The target is a MarR family protein from Eubacteriales, possibly a single domain of it.

Target sequence: MTKEYVSRKLHSLSNLIMRYFDNSPIKKSLDQVTGTNGWIIGYLADHDDRVIYQKDLEKEFGITRSTASKVVNRMEQKGLIRRECVAEDARLRKLTLTPEAWDIFHKMEVDHTNLERKLMKGFSEEETEKLRGYIDRMYENMMQ

Starting nanobody (VHH), numbered sequentially along the chain: EVQLVESGGGLVQAGGSLRLSCVASGIITDDTFLAWYRQPPGNERDWVATIYQDITLYADSVKGRFTVSRDNAKNTLYLQMNSLEPEDTATYYCWDSTRGIWGQGTLVTVSS

Co-folded model of the target and the binder:
Amino acid sequence: MTKEYVSRKLHSLSNLIMRYFDNSPIKKSLDQVTGTNGWIIGYLADHDDRVIYQKDLEKEFGITRSTASKVVNRMEQKGLIRRECVAEDARLRKLTLTPEAWDIFHKMEVDHTNLERKLMKGFSEEETEKLRGYIDRMYENMMQ
Amino acid sequence: EVQLVESGGGLVQAGGSLRLSCVASGIITDDTFLAWYRQPPGNERDWVATIYQDITLYADSVKGRFTVSRDNAKNTLYLQMNSLEPEDTATYYCWDSTRGIWGQGTLVTVSS
């Protein structure tokens, strides 16, 4: 009976999480603005403590220079990303989020907070931390 | 058409507290995304806190010191600021993200 397999349970849970976001009015509204490129907002927000260039996206996400350029250009056209001069080299352009993109990121965070609260309802902090560790171990096993 | 009016700013000594209010001329519901931003002198506007329903999010620089809340019956957003530091000196703005509307701002000055 496949219901006993951890892998089947994780697959089913992933589908439920996906459905949660698919039915989210917040996510639907945000997707109308970002299209398929919303991932770049999360990445830039998570790394706001350092300078990010287009080549960092190429390396991190394993995408071509042409693909990265198209994504950055489209997000810049939408007013969500800026290219800004670096003080010591006017040819270098760092990527930063605009205030509008930060607003989008915070709405994404609200939606994820709602999910996390629902997902972890009834779990203690200790249980949650152990669970994160177990998931990390499974992830490492699959990367080998 | 909807307007946001901040109040409660002023001069306060480091370590002190202030409570900011933002009154909306329109109806605020649980589905309204509301936020506080601040603009330090000579700098860009920085995010401070967001509230949506019962969810609150805070910038790292203010966590544990600031509390955002709201009273939908009064169409009012609040920011309780405790343990104020000189670095908190800024003009504080209310932001209705759902409608895309900024308030006029209220100045907070924290002296050492």
């Amino acid at each position: 009976m496949t219901k006993e397999y951890v892998s089947r349970k994780l697959h089913s849970l992933s589908n439920l999480i996906m459905r949660y976001f698919d039915n989210s009015p917040i996510k639907k509204s945000l997707d109308q603005v970002t299209g398929t490129n919303g991932w770049i907002i999360g990445y830039l927000a998570d790394h706001d403590d350092r300078v990010i260039y287009q080549k960092d996206l190429e390396k991190e996400f394993g995408i071509t220079r042409s693909t990265a350029s198209k994504v950055v250009n489209r997000m810049e056209q939408k007013g969500l990303i800026r290219r800004e001069c670096v003080a010591e080299d006017a040819r270098l352009r760092k990527l930063t989020l605009t205030p509008e993109a930060w607003d989008i990121f915070h709405k994404m965070e609200v939606d994820h907070t709602n999910l996390e609260r629902k997902l972890m309802k009834g779990f203690s902090e200790e249980e949650t931390e152990k669970l994160r560790g177990y998931i990390d171990r499974m992830y490492e096993n699959m990367m080998q | 058409e909807v307007q946001l009016v901040e109040s409660g700013g002023g001069l306060v000594q480091a370590g002190g507290s202030l409570r900011l209010s933002c009154v909306a001329s329109g109806i605020i519901t649980d589905d309204t995304f509301l936020a506080w931003y601040r603009q330090p002198p000579g700098n860009e506007r920085d995010w401070v806190a967001t509230i949506y329903q019962d969810i609150t999010l805070y910038a790292d620089s203010v966590k544990g010191r600031f509390t955002v809340s709201r009273d939908n019956a009064k169409n009012t957003l609040y920011l309780q600021m405790n343990s104020l530091e000189p670095e908190d000196t800024a003009t504080y703005y209310c932001w209705d993200s759902t409608r895309g509307i900024w308030g006029q701002g209220t100045l907070v000055t924290v002296s050492s």

All structures and effects on binding here are computed, from a model's assessment of each predicted interface, and none is measured.

The first trial is L57F, in the binder's CDR2, where Leu57 rests against the target's Glu109 and Val110. Computed binding goes up. Phe57 keeps those partners and also reaches His106 on the same helix, so the broader ring probably covers this surface more fully. Elsewhere, the binder's Phe33 trades the target's Ile26 for His106, and its Ser97 loses a hydrogen bond to the target's Lys107. In the framework, Tyr37 meets the target's Pro99, and Glu44 comes near the target's like-charged Glu84. The L57F design becomes the baseline.

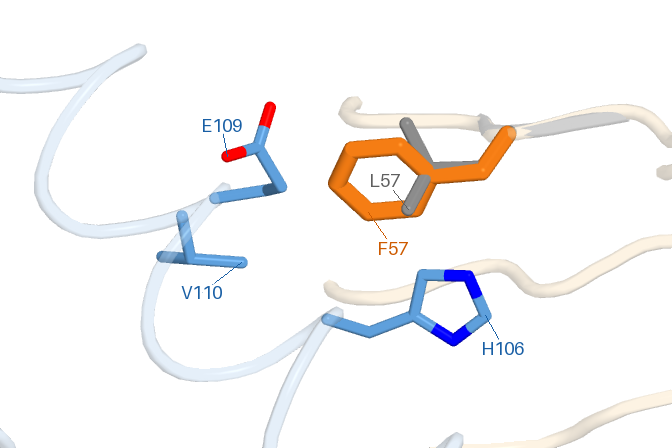
L57F, with the old binder laid onto the new pose, showing the old side chain in gray, the new one in orange and the target's His106, Glu109 and Val110 in blue. Dashes in these pictures mark polar contacts in a single prediction; the text counts only contacts that most of the models share.

T50L changes a CDR2 threonine that lies against the target's His106 and forms a hydrogen bond with it. Computed binding goes down sharply, and the baseline stays. The model cannot place this variant reliably, so there are no new contacts to examine. Leucine is larger than threonine and has no hydroxyl, so the cause could be crowding, the loss of the hydrogen bond, or both.

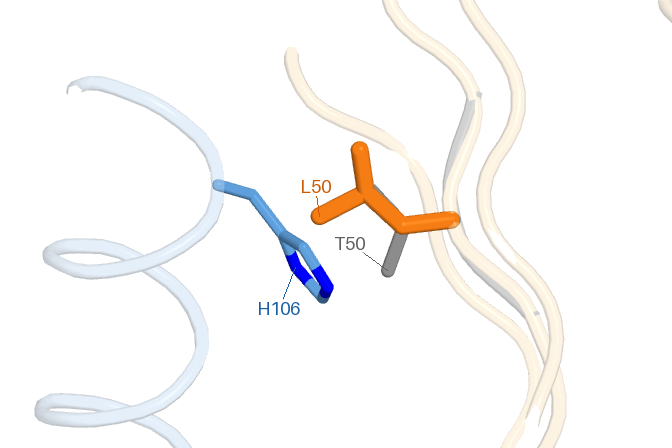
T50L laid onto the earlier design's pose, beside the target's His106.

Next is S97D in CDR3, where the binder's Ser97 touches the target's Asp103 and is hydrogen-bonded to it. The result is a steep drop in computed binding, and the substitution is discarded. No dependable binding arrangement emerges. Aspartate probably needs more room than this site offers, and it would also bring a negative charge up against the target's own carboxylate.

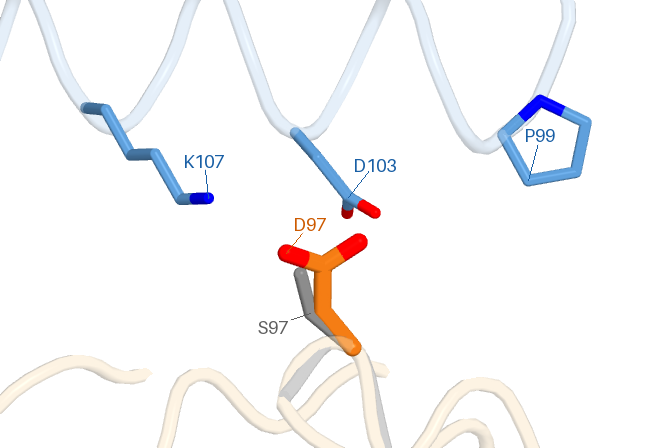
S97D laid onto the earlier design's pose, with the target's Pro99, Asp103 and Lys107.

G100Q adds a side chain at the binder's Gly100, a CDR3 residue with no consistent contact with the target. Computed binding stays about level, so the baseline keeps glycine. Gln100 only grazes the target's Glu100 and Asp103, while the binder's Asp60 comes near the target's like-charged Asp48. The position seems to lie at the rim of the interface, where a flexible polar side chain fits but buries little.

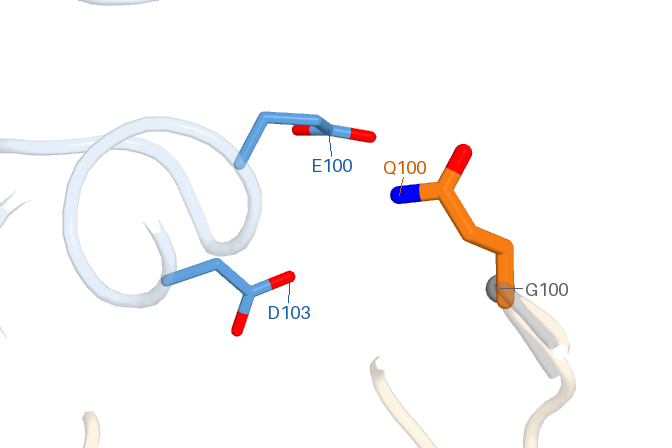
G100Q near the target's Glu100 and Asp103.

In I55S, the residue replaced is the CDR2 isoleucine that sits against the target's Val110 and Thr113. Computed binding goes down by a wide margin, and Ile55 is retained. Serine makes only faint contact with those residues, and the neighboring binder residue Asp54 loses its salt bridge to the target's Arg117. Isoleucine's branched hydrocarbon likely fits the methyl groups of valine and threonine well, and that fit may also hold the loop in place for the salt bridge.

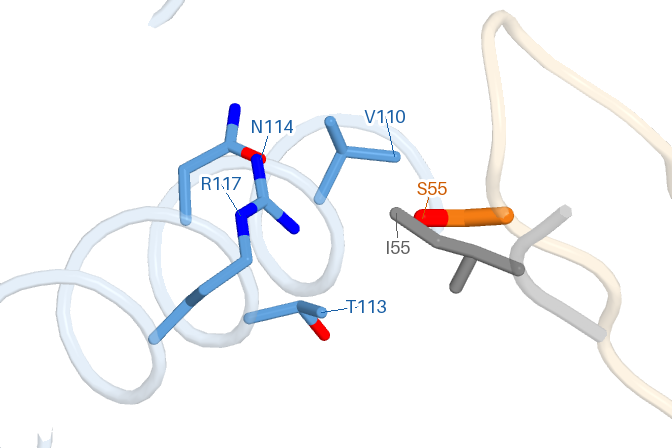
I55S with the target's Val110, Thr113, Asn114 and Arg117.

F33Y adds a hydroxyl to the CDR1 phenylalanine, which in the baseline contacts the target's His106, Lys107 and Val110. This time computed binding goes up. Tyr33 stays against Lys107 and Val110 but no longer touches His106, and no new hydrogen bond appears, so the contacts do not explain the gain. A ring with a polar tip may simply suit a patch that mixes charged and nonpolar groups. The baseline now carries L57F+F33Y.

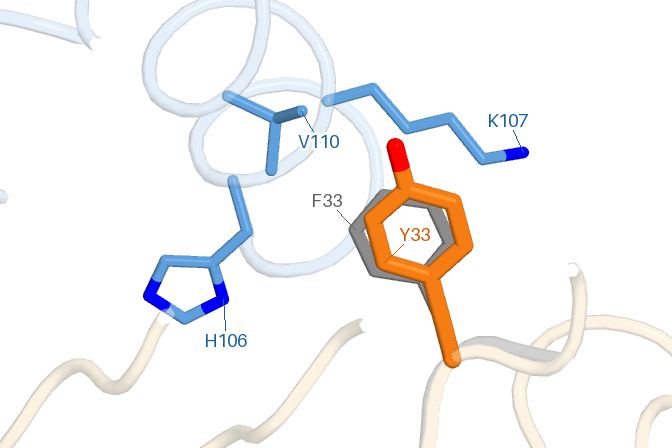
F33Y with the target's His106, Lys107 and Val110.

R99N removes a positive charge from CDR3 at the binder's Arg99, which has no lasting contact with the target. Computed binding is essentially unchanged, and the substitution is not carried forward. Asn99 does not engage the target either, which suggests that neither the charge nor the length of this side chain matters much to the interface.

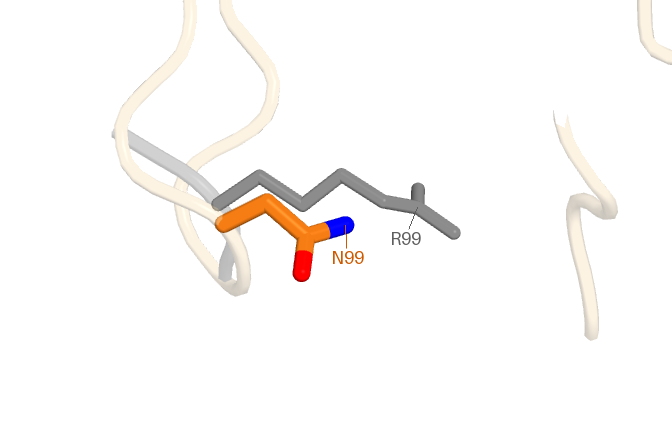
R99N, with no target residue close enough to be drawn.

S97E returns to the CDR3 serine that hydrogen-bonds to the target's Asp103, this time with a longer acidic side chain. Computed binding goes down heavily, so Ser97 stays. Glu97 forms a salt bridge with the target's Lys107, but it also lies close to the negative Asp103, and the binder shifts on the target. The binder's Tyr33 leaves the target's Val110, its Tyr37 leaves Pro99, and its Glu44 moves away from Glu84. The new salt bridge apparently cannot make up for the extra bulk and the repulsion.

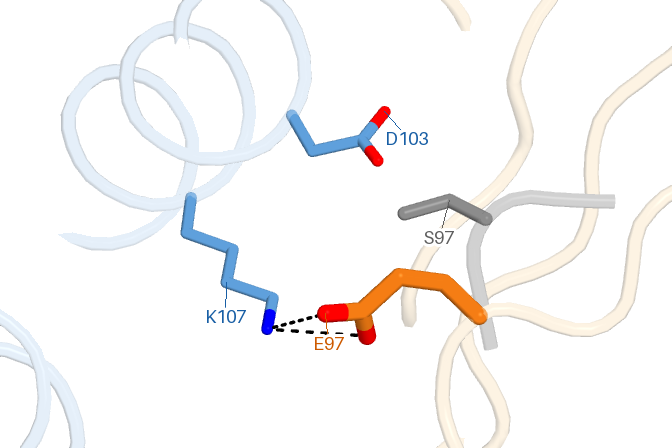
S97E with the target's Asp103 and Lys107.

Y33W enlarges the CDR1 ring at Tyr33, which lies against the target's Lys107 and Val110. Computed binding goes down, and tyrosine is kept. Trp33 holds those contacts and adds the target's His106, but in CDR2 Ile55 loses a contact it had been making with the target's Arg117. The bulky indole may nudge the binder enough to loosen that part of the interface, so touching more of the target at one position need not help overall.

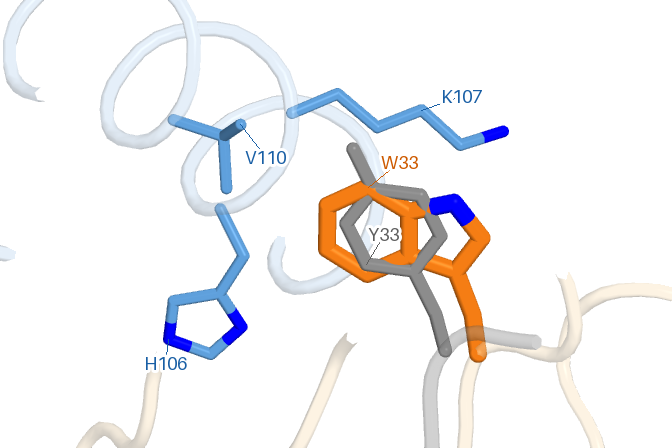
Y33W with the target's His106, Lys107 and Val110.

Y52S takes the ring away from Tyr52, a CDR2 residue resting on the target's Val110. Computed binding holds roughly steady, and the baseline is left as it is. Ser52 scarcely reaches Val110, and the binder's Ile55 again loses touch with the target's Arg117. The ring appears dispensable in this baseline, perhaps because the binder's Tyr33, Ile55 and Phe57 also cover Val110.

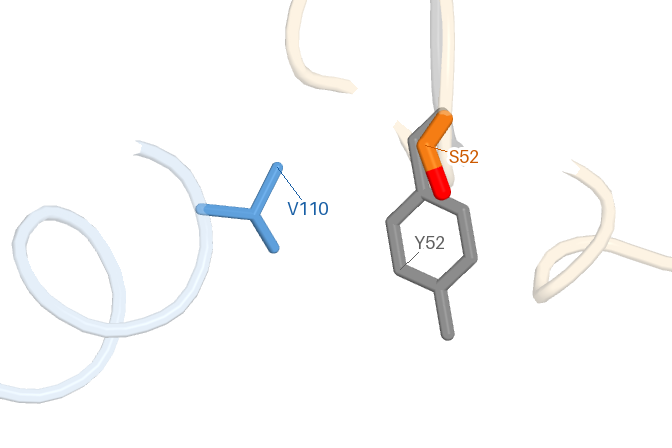
Y52S beside the target's Val110.

S97I puts a branched, nonpolar side chain in place of the binder's Ser97, the hydrogen-bond partner of the target's Asp103. A large fall in computed binding follows, and the substitution is dropped. The prediction does not settle on a trustworthy placement. Isoleucine is uncharged, so repulsion alone cannot account for the losses at this position. Aspartate, glutamate and isoleucine are all larger than serine, which points to limited space beside Asp103.

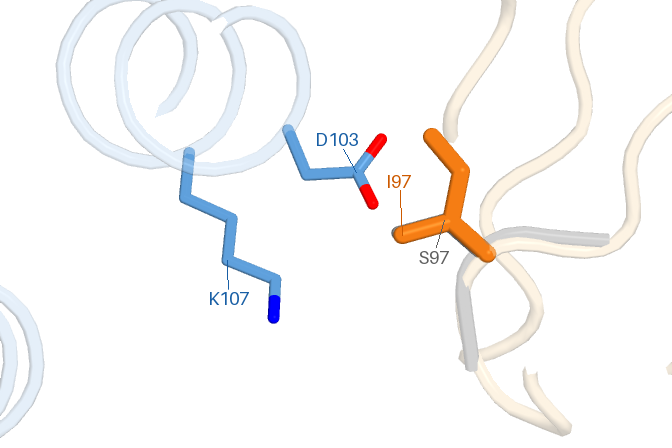
S97I laid onto the earlier design's pose, with the target's Asp103 and Lys107.

T98G removes the side chain of Thr98, a CDR3 residue that makes no regular contact with the target. Computed binding goes up. Gly98 makes no such contact either, and the change shows instead at the binder's Tyr33, which leaves the target's Val110, settles against Asp103 and His106, and forms a hydrogen bond with His106. The effect is probably indirect. Glycine allows backbone shapes that threonine disfavors, which may let CDR3 and the nearby CDR1 sit better on the helix. The baseline becomes L57F+F33Y+T98G.

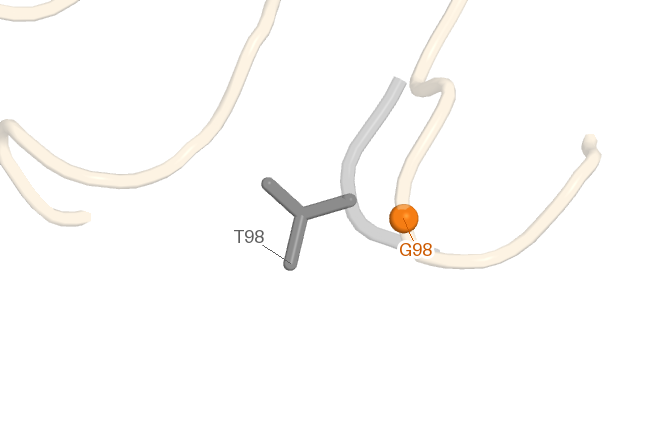
T98G, with no target residue near enough to be drawn.

I55H places an imidazole ring at the CDR2 position where Ile55 now contacts the target's Val110, Thr113 and Arg117. Computed binding goes down steeply, and isoleucine remains. The variant cannot be positioned on the target with any certainty. Histidine has the bulk that serine lacks, but it is flat and polar, so the two trials together suggest that this site depends on isoleucine's shape and nonpolar character as well as its size.

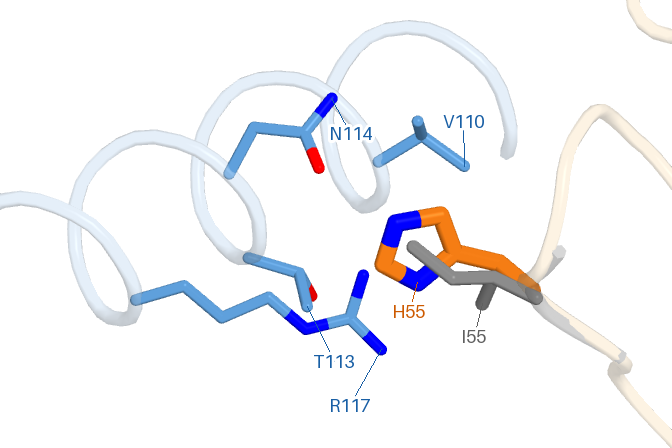
I55H laid onto the earlier design's pose, with the target's Val110, Thr113, Asn114 and Arg117.

Y33L swaps the CDR1 tyrosine for an aliphatic residue. At this point Tyr33 touches the target's Asp103, His106 and Lys107, with a hydrogen bond to His106. There is little change in computed binding, and the baseline keeps Tyr33. Leu33 stays against Asp103 and Lys107 but gives up His106 altogether. The binder's Trp95 gains packing against the target's Asp103, which may compensate, and its Asp60 moves away from the target's like-charged Asp48. Neither the aromatic ring nor its hydrogen bond seems essential in this baseline.

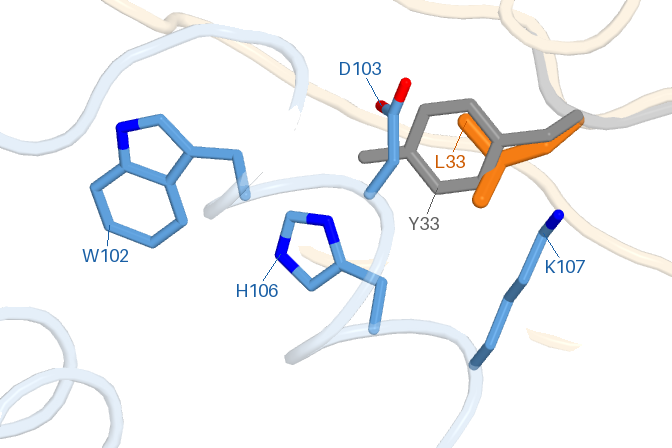
Y33L with the target's Trp102, Asp103, His106 and Lys107.

S97G strips the side chain from the binder's Ser97, which still touches and hydrogen-bonds to the target's Asp103. Computed binding comes out about the same, so serine stays. Gly97 only brushes Asp103, and the hydrogen bond is gone. That bond therefore seems to contribute little, and the large losses with aspartate, glutamate and isoleucine are better explained by what they add to a tight space.

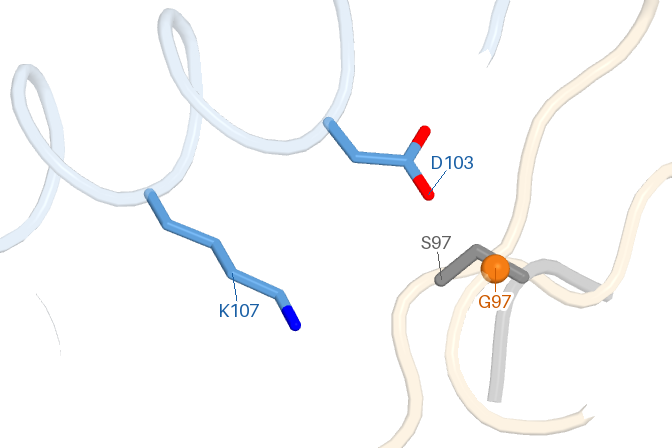
S97G with the target's Asp103 and Lys107.

Q53L replaces a CDR2 glutamine that lies against the target's Val110 and forms a hydrogen bond with its Asn114. Computed binding goes down, and Gln53 is retained. Leu53 still contacts Val110 but has no amide to offer Asn114, and the binder's Asp54 loses its salt bridge to the target's Arg117. These polar links probably work together to hold CDR2 against this part of the helix.

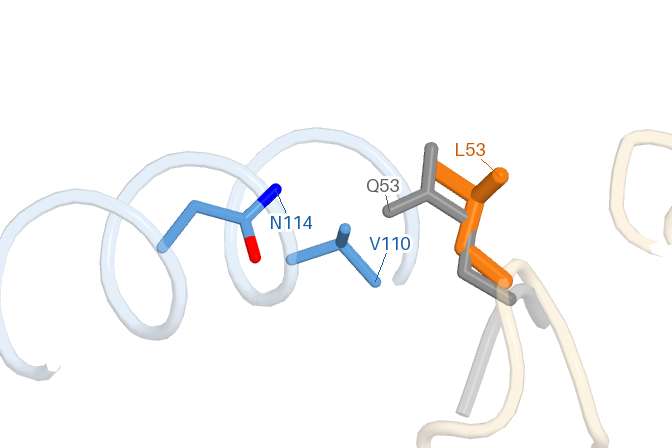
Q53L with the target's Val110 and Asn114.

Y52H puts a smaller, more polar ring at the binder's Tyr52, which now touches the target's Lys107 as well as Val110. Here computed binding goes down, and the baseline stands. His52 keeps only Val110. The binder's Tyr33 moves back to Val110 and loses Asp103 and His106, including the hydrogen bond, while its Trp95 gains packing against Asp103. Since serine is tolerated here in an earlier baseline, the smaller size alone is an unlikely cause. Histidine may instead disturb the Tyr33 arrangement that came with T98G.

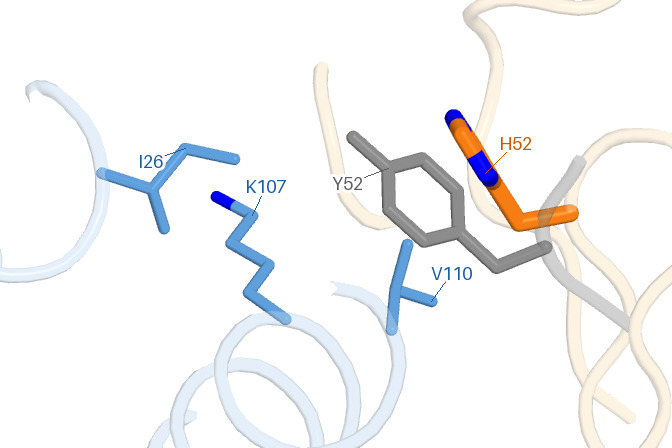
Y52H with the target's Ile26, Lys107 and Val110.

The best design overall is L57F+F33Y+T98G. Its computed binding is far above that of the starting nanobody, although the predicted interface is only moderately confident.

Final sequence: EVQLVESGGGLVQAGGSLRLSCVASGIITDDTYLAWYRQPPGNERDWVATIYQDITFYADSVKGRFTVSRDNAKNTLYLQMNSLEPEDTATYYCWDSGRGIWGQGTLVTVSS

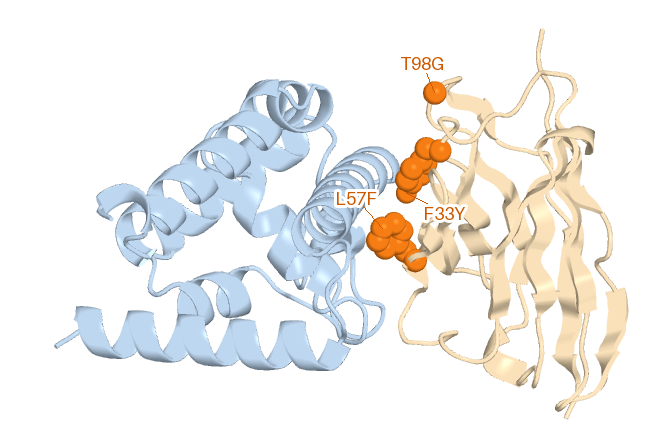
The whole final complex, with the target in pale blue, the binder in pale orange and the side chains that differ from the start as orange spheres.

The predictions favor a binder that covers the target's helical face from Pro99 to Arg117, with CDR2 carrying much of the interface. They favor phenylalanine over leucine at binder position 57, across the target's His106, Glu109 and Val110, and a branched nonpolar isoleucine at position 55, against Val110, Thr113 and Arg117. Around this packing, the preferred binder residues are polar: Thr50 bonded to the target's His106, Gln53 bonded to Asn114, and Asp54 paired with Arg117. The binder's Tyr37, Trp47, Trp95 and Trp102 also contact the target, around its Pro99 to His106, but were not varied.

At binder position 33, the predictions favor tyrosine over phenylalanine or tryptophan, with leucine doing about as well once Gly98 is present. Position 97 needs a very small residue, serine or glycine, beside the target's Asp103. Glycine is favored over threonine at position 98, while positions 99 and 100 appear tolerant. On the same computed evidence, a binder should avoid larger or acidic residues at 97, serine or histidine at 55, leucine in place of the hydrogen-bonding residues at 50 and 53, tryptophan at 33, and histidine at 52.